Mutations in a minibinder against a bacterial endonuclease

The target is a bacterial endonuclease: MRAYCVYIIASRSRVIYVGVTNDIVRRVDEHKRGLIPGFTTKYHVTRLVHFEQFANVRDAIAREKEIKGWGRARKIRLIEERNPVWEDLAHLWRGEPQRSS

The starting minibinder is: SAREERDENIVKMFIVFALTIKQNIFGEVRRKGPLRSEKEVEKYVKKLKRKLKKLLKKFKKYKVDAKSERKQRKLVRNATRSLRRVLRRLIQ

Predicted complex (target, then binder):
């Protein structure tokens, strides 16, 4: 059994990308490794700042389309509703990133 | 192995449910107004811990290996600690 997830990732400068997946752990790890060609790799968009779970793939796709159609300010309001500090939620399973000196 | 892959997938499912629970509690915090004290922070942390412990109990039926079970318990501790840290910063 797998959950369908609509997710929002952000760069440290808050460049935003909205996606959908059936494996959020793998997909976020792929973004962080730069394995997905295109926009998110080009702009280093890798921090998981929001997600929503769905049982039905059609509901997930519809929600993804809805969010993608919003302006930037509305997307930010959604993120900050449940993540006001823009924490990388992937820390839950990856642990905290190692700081460089 | 097929057993290890199954247990990894169950841990991934646990992660999704735990993230959902944490986000829902944060939404409740936002809706119910500003936090005024450490007591209010601890109220929400206790609520998160209770819900995540119920999730752990529900996941016992999958009988994952000891390594995977330890990952699930660590996730609960990490989520609880993270919520406390963030909410303390939001006390007005």
């Amino acid at each position: 059994m797998r959950a369908y997830c609509v997710y929002i990732i952000a760069s440290r400068s808050r460049v935003i990308y909205v996606g959908v997946t059936n494996d959020i752990v793998r997909r976020v790890d792929e973004h962080k490794r730069g394995l997905i060609p295109g926009f998110t790799t080009k702009y280093h968009v890798t921090r998981l700042v929001h997600f929503e779970q769905f049982a039905n793939v059609r509901d997930a796709i519809a929600r993804e389309k809805e969010i993608k159609g919003w302006g930037r300010a509305r997307k930010i309001r959604l993120i900050e509703e449940r993540n006001p500090v823009w924490e990388d939620l992937a820390h839950l399973w990856r642990g905290e990133p190692q700081r460089s000196s | 192995s097929a057993r290890e892959e199954r247990d990894e997938n169950i841990v991934k499912m646990f992660i999704v449910f735990a993230l959902t629970i944490k986000q829902n509690i944060f939404g409740e915090v936002r809706r119910k107004g500003p936090l005024r004290s450490e007591k209010e922070v601890e109220k929400y942390v206790k609520k998160l811990k209770r819900k995540l412990k119920k999730l752990l109990k529900k996941f016992k039926k999958y009988k994952v290996d000891a390594k995977s079970e330890r990952k699930q318990r660590k996730l609960v501790r990490n989520a609880t600690r993270s919520l406390r840290r963030v909410l303390r910063r939001l006390i007005q």

Every structure and outcome below reflects a computed prediction of the interface rather than a measurement at the bench.

The first step combines K12L and Q23W in binder helix 1, and the variant ranks far below the start. L12 still rests against target D23 and V25, but cannot make the lysine's salt bridge to D23. W23 reaches target H50 and L89 while giving up the glutamine's hydrogen bond to the backbone of target F51. Either polar loss, or the bulk of tryptophan, could be responsible. The start remains the running best.

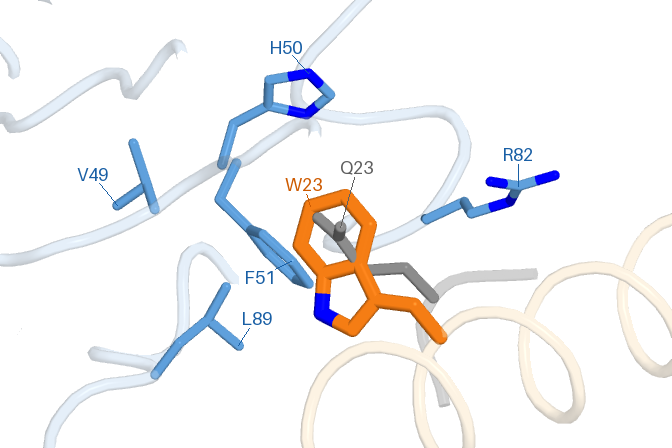
Q23W beside target H50, F51, R82 and L89, with the old side chain gray, the new one orange and target residues blue. The close-ups each come from a single predicted structure, whose polar contacts are dashed; only those that persist from model to model count as bonds in the text.

L75K, in binder helix 3, scores about level with the running best. The lysine lies against target L92 and W93 just as the leucine does. Lysine carries its charge at the end of a hydrocarbon stem, which can plausibly stand in for leucine here. As with any tie, the mutation is not carried forward.

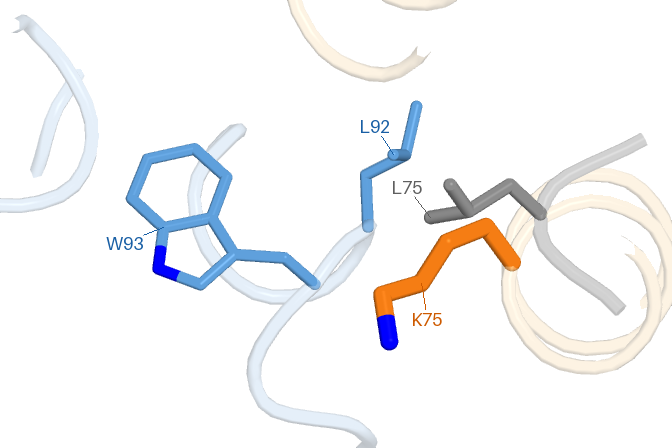
L75K next to target L92 and W93.

With L19A in helix 1, the ranking is essentially unchanged. Leucine touches target F51 and L92, whereas the short alanine reaches only F51. Binder Q23 and L90 pick up contacts with target L89 and V85, respectively, which may offset the loss.

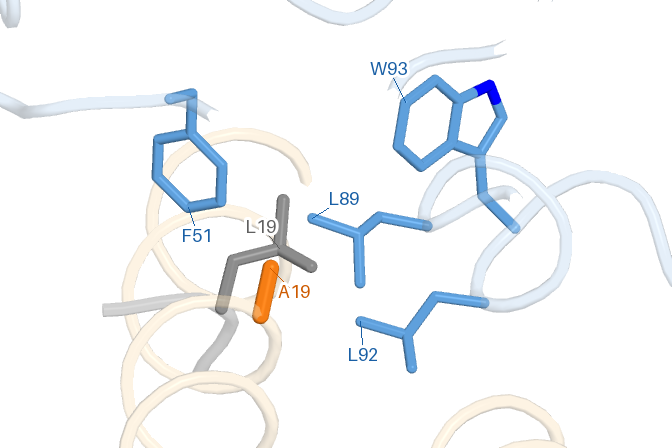
L19A among target F51, L89, L92 and W93.

I15M, a turn earlier in the same helix, is predicted to impair binding. Isoleucine spans target V25 and W93, but methionine keeps only W93, and the hydrogen bond from binder Q23 shifts from the backbone of target F51 to that of R82. The stiffer, branched isoleucine probably fits this hydrophobic spot better, and it stays.

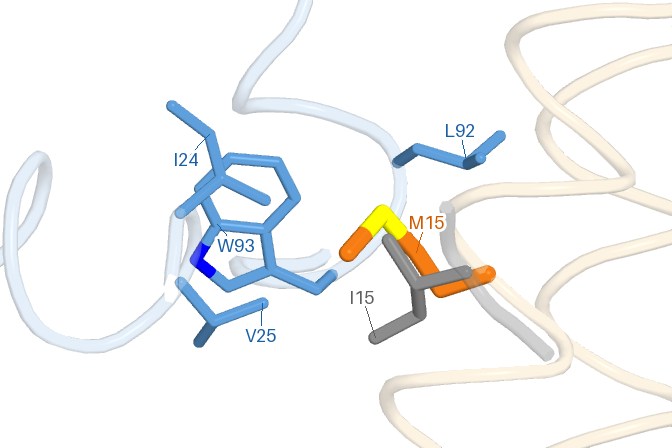
I15M near target I24, V25, L92 and W93.

The K12W variant is expected to be a weaker binder than the running best. Tryptophan spreads over target R2, A3, D23 and V25, hydrogen bonds to D23 and removes a positive charge from beside R2. It also forfeits the salt bridge to D23, suggesting that this charge pair is worth more than the added surface.

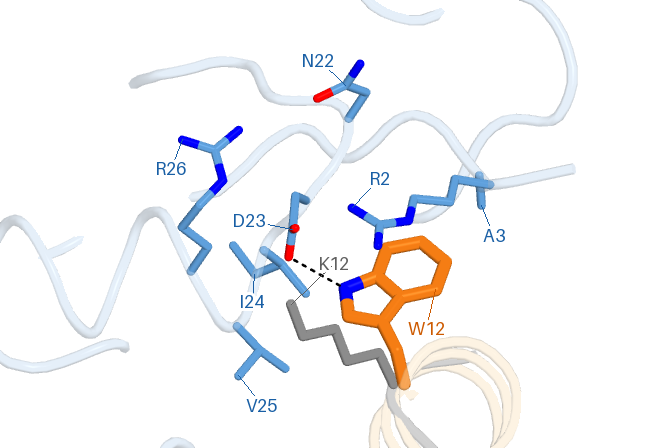
K12W with target R2, A3, D23 and V25.

Next come K12G and L19K, both in helix 1, and together they score far below the running best. The prediction cannot place the binder reliably, so there are no new contacts to read. Glycine would remove the salt bridge to target D23 and tends to destabilize helices, while K19 would bring a charge against hydrophobic target F51 and L92. Either could contribute.

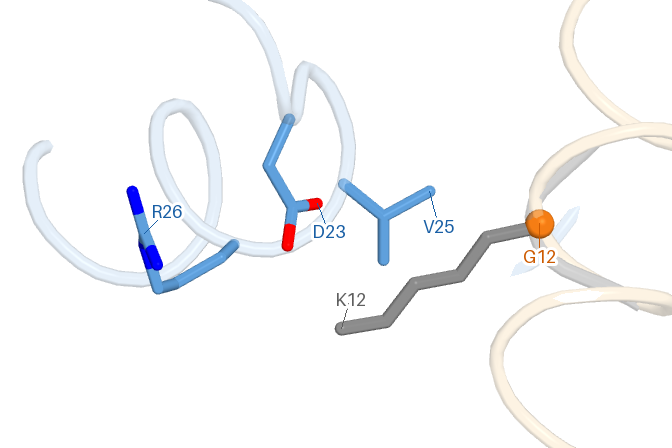
K12G laid onto the earlier design's pose, beside target D23, V25 and R26.

Q23M, in helix 1, is predicted to improve binding. Methionine gives up the hydrogen bond to the backbone of target F51, but stays against F51 and R82 and adds target H50 and L89. A flexible nonpolar chain seems to suit this pocket. Tryptophan touches the same residues in the first step, though K12L clouds that comparison. The Q23M variant becomes the running best.

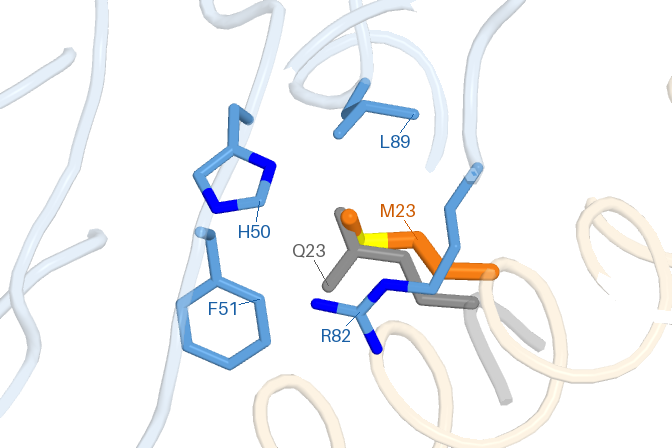
Q23M among target H50, F51, R82 and L89.

N78Y, in helix 3, leaves the ranking about where it is. Asparagine hydrogen bonds to the backbone of target L92, whereas tyrosine leans on target H91, L92 and E96. Exchanging that bond for ring packing appears to be an even trade, and N78 stays.

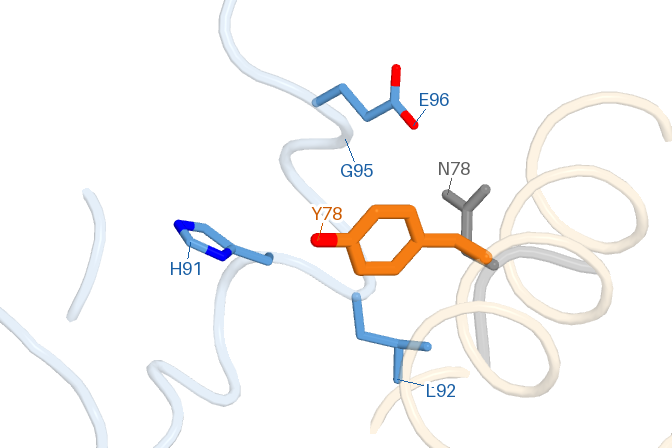
N78Y beside target H91, L92 and E96.

When F26E in helix 1 is paired with N78R in helix 3, the modelled interface improves. R78 keeps the hydrogen bond to the backbone of target L92 and also packs against that residue. E26 loses the phenylalanine's contacts with target R82 and P84 and sits near the like charge of target E87. The arginine's contacts look more favorable, but no variant isolates either mutation. Both join the running best.

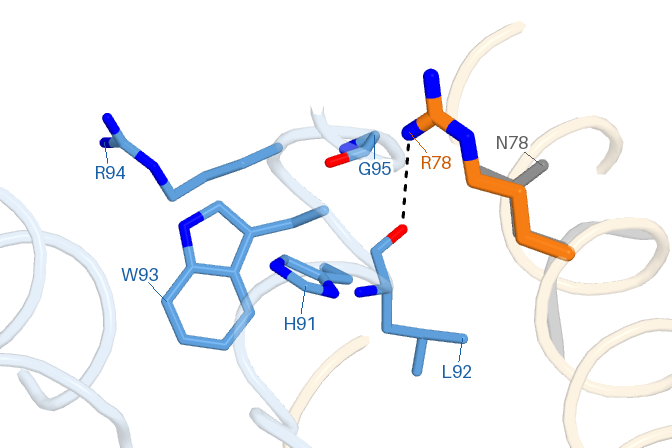
N78R alongside target H91, L92 and W93.

A79V, the neighboring position in helix 3, ranks higher than the running best. Alanine only grazes target L92, while valine settles against it, probably filling a small hydrophobic gap. Binder K22 also gains contact with L92, although the salt bridge from binder R85 to target E96 is lost. V79 is carried forward.

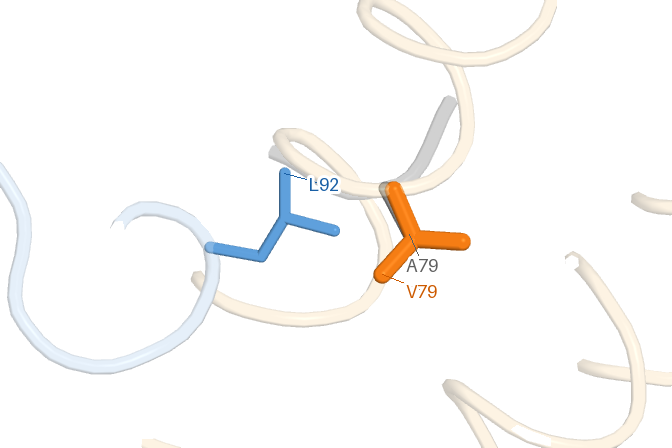
A79V facing target L92.

I10V in helix 1 and K74E in helix 3 together make no appreciable difference to the ranking. Valine touches target M1 as isoleucine does, and neither side chain at binder position 74 has a lasting contact with the target. That may be why even a charge reversal is tolerated.

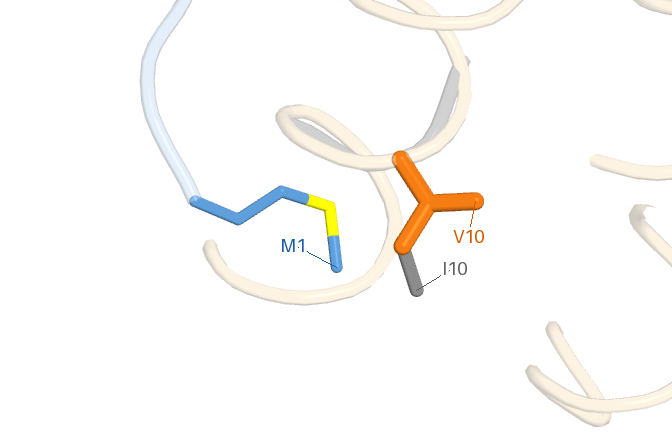
I10V next to target M1.

The helix 1 pair M13W and V16T scores on a par with the running best. W13 keeps the methionine's contact with target M1 but loses A3. T16 replaces the valine's packing against target Q53 with a hydrogen bond and touches target F51. Binder I15 and M23 lose target V25 and H50, respectively, so gains and losses may cancel.

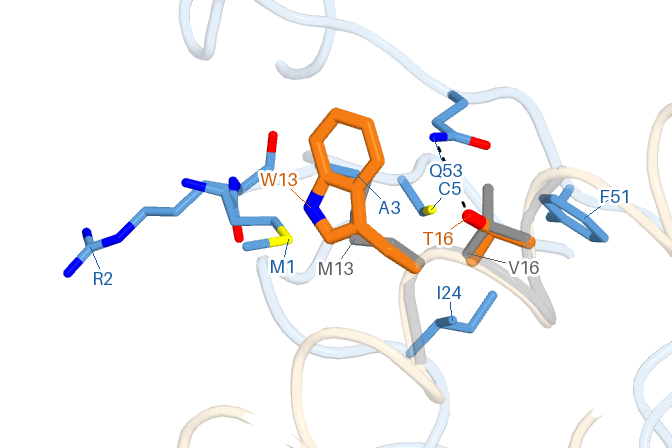
V16T and M13W with target M1, A3, F51 and Q53.

Combining V16I and E26I, also in helix 1, gives much the same rank. I16 adds target I24 to the valine's contact with Q53. I26 removes the negative charge near target E87 and lies against target R82 as well as P84. These apparent gains come with losses elsewhere, including the contact of binder I15 with target V25. Neither mutation is kept.

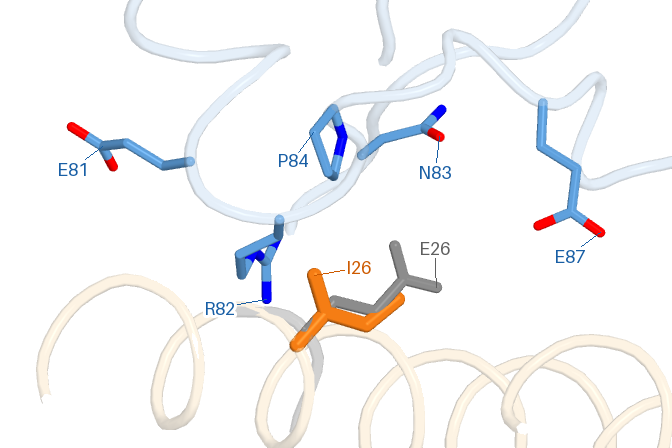
E26I near target R82, P84 and E87.

With K22H in helix 1 and V86L in helix 3, the modelled interface deteriorates. Lysine forms a salt bridge with target E87 and rests on target L92, whereas the shorter, mostly neutral histidine scarcely reaches either. L86 touches target V85 as valine does. The lost salt bridge is a plausible cause, though the effects of the two mutations cannot be separated.

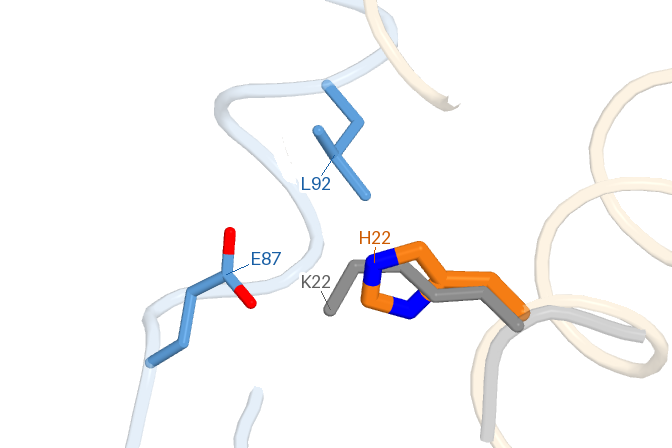
K22H beside target E87 and L92.

R89K, near the end of helix 3, has little predicted effect on binding. Arginine lies against target V85, and lysine finds no consistent partner. This contact seems dispensable, but the running best retains R89.

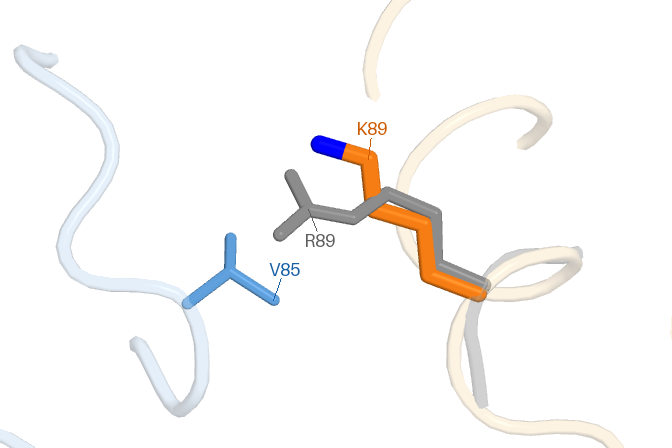
R89K near target V85.

A variant with G27N in helix 1 and V79I in helix 3 roughly ties with the running best. Glycine hardly meets the target, while asparagine hydrogen bonds to the backbone of target E81 and packs against R82. Isoleucine, despite being larger than valine, only brushes target L92. A gain at one site may mask a loss at the other.

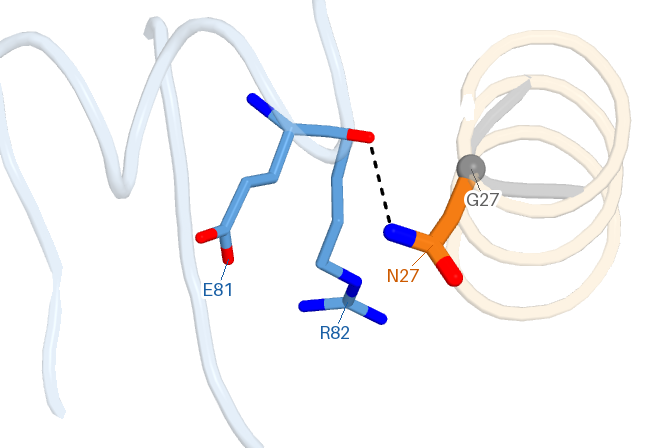
G27N with target E81 and R82.

L19F, in helix 1, is expected to give a much weaker binder. In the running best, leucine nestles among target F51, L89, L92 and W93, and phenylalanine touches the same set, so those contacts do not explain the drop. However, binder I15 loses target V25 and binder V79 loses target L92. Since alanine is tolerated here in the starting design, the likely problem is a ring too bulky to fit without displacing its neighbors.

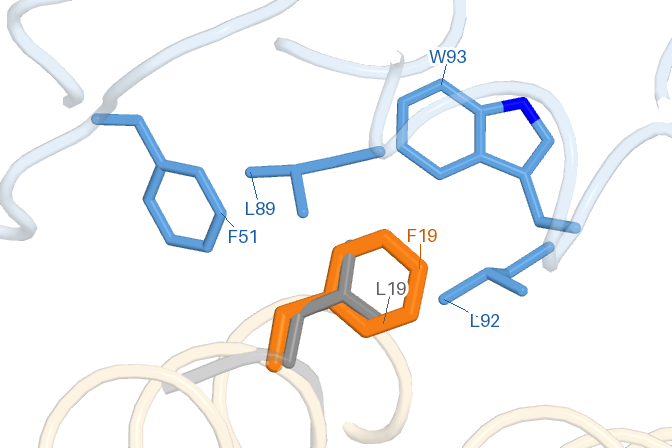
L19F among target F51, L89, L92 and W93.

K22M in helix 1, together with V86L in helix 3, ranks lower than the running best. Methionine preserves the contact with target L92 but cannot form the salt bridge to target E87, and L86 again lies against target V85. Both replacements of K22 lose the charge pair and score lower, which suggests that it matters. Both also come with V86L, so a cost from the leucine remains possible.

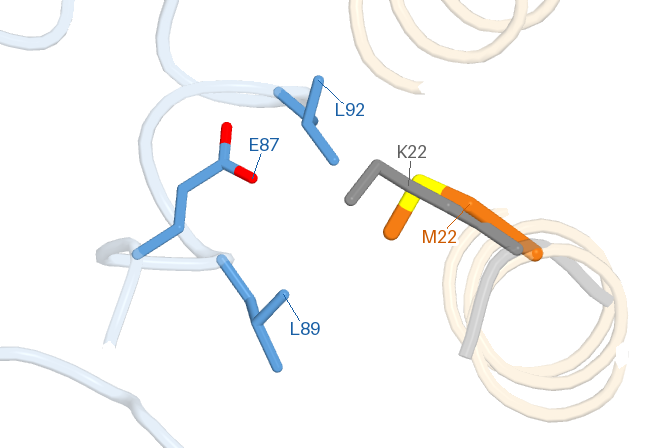
K22M beside target E87, L89 and L92.

E26D, in helix 1, scores about the same as the running best. The shorter aspartate touches target R82 instead of P84 and no longer sits close to target E87. Relieving that possible repulsion brings no clear benefit, and E26 stays.

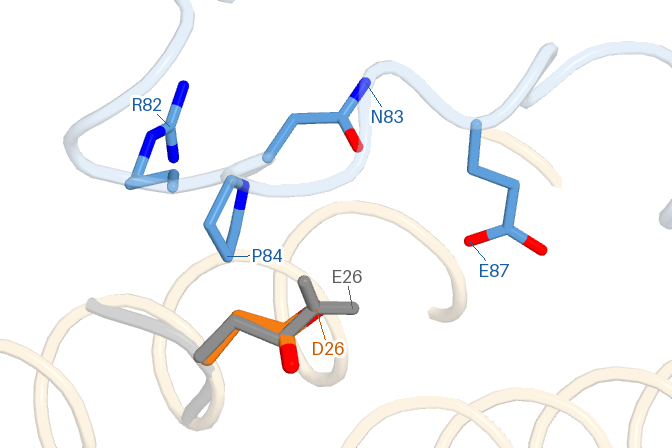
E26D near target R82, P84 and E87.

The best design overall carries Q23M, F26E, N78R and A79V. It ranks far above the start, and its interface is predicted with confidence.

Its sequence is: SAREERDENIVKMFIVFALTIKMNIEGEVRRKGPLRSEKEVEKYVKKLKRKLKKLLKKFKKYKVDAKSERKQRKLVRRVTRSLRRVLRRLIQ

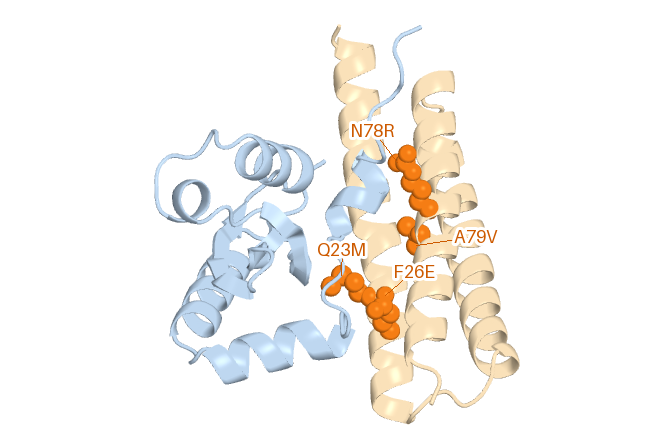
The whole final complex, with the target pale blue, the binder pale orange and the side chains that differ from the start as orange spheres.

The predictions favor a binder whose helices 1 and 3 cover the target's hydrophobic surface at V25, F51, L89, L92 and W93 with well-fitted nonpolar side chains. On the binder, that means isoleucine at 15, leucine at 19, methionine at 23 and valine at 79, the last two each being predicted to improve binding as a single mutation. Around this patch, they favor lysines at binder positions 12 and 22 to pair with target D23 and E87, with cleaner evidence for position 12. Binder S82 and R85 also engage target E87, but are untested. Arginine at binder position 78, against target L92, is favored in combination with glutamate at 26.

Binder positions 10, 13, 16, 26, 27, 74, 75 and 89 appear more forgiving, though several are changed only in pairs. The predictions argue against an aromatic ring at 19, methionine at 15 and the loss of either lysine's salt bridge. On this target they favor side chains that fit the available space and preserve those charge pairs over ones that simply touch more residues.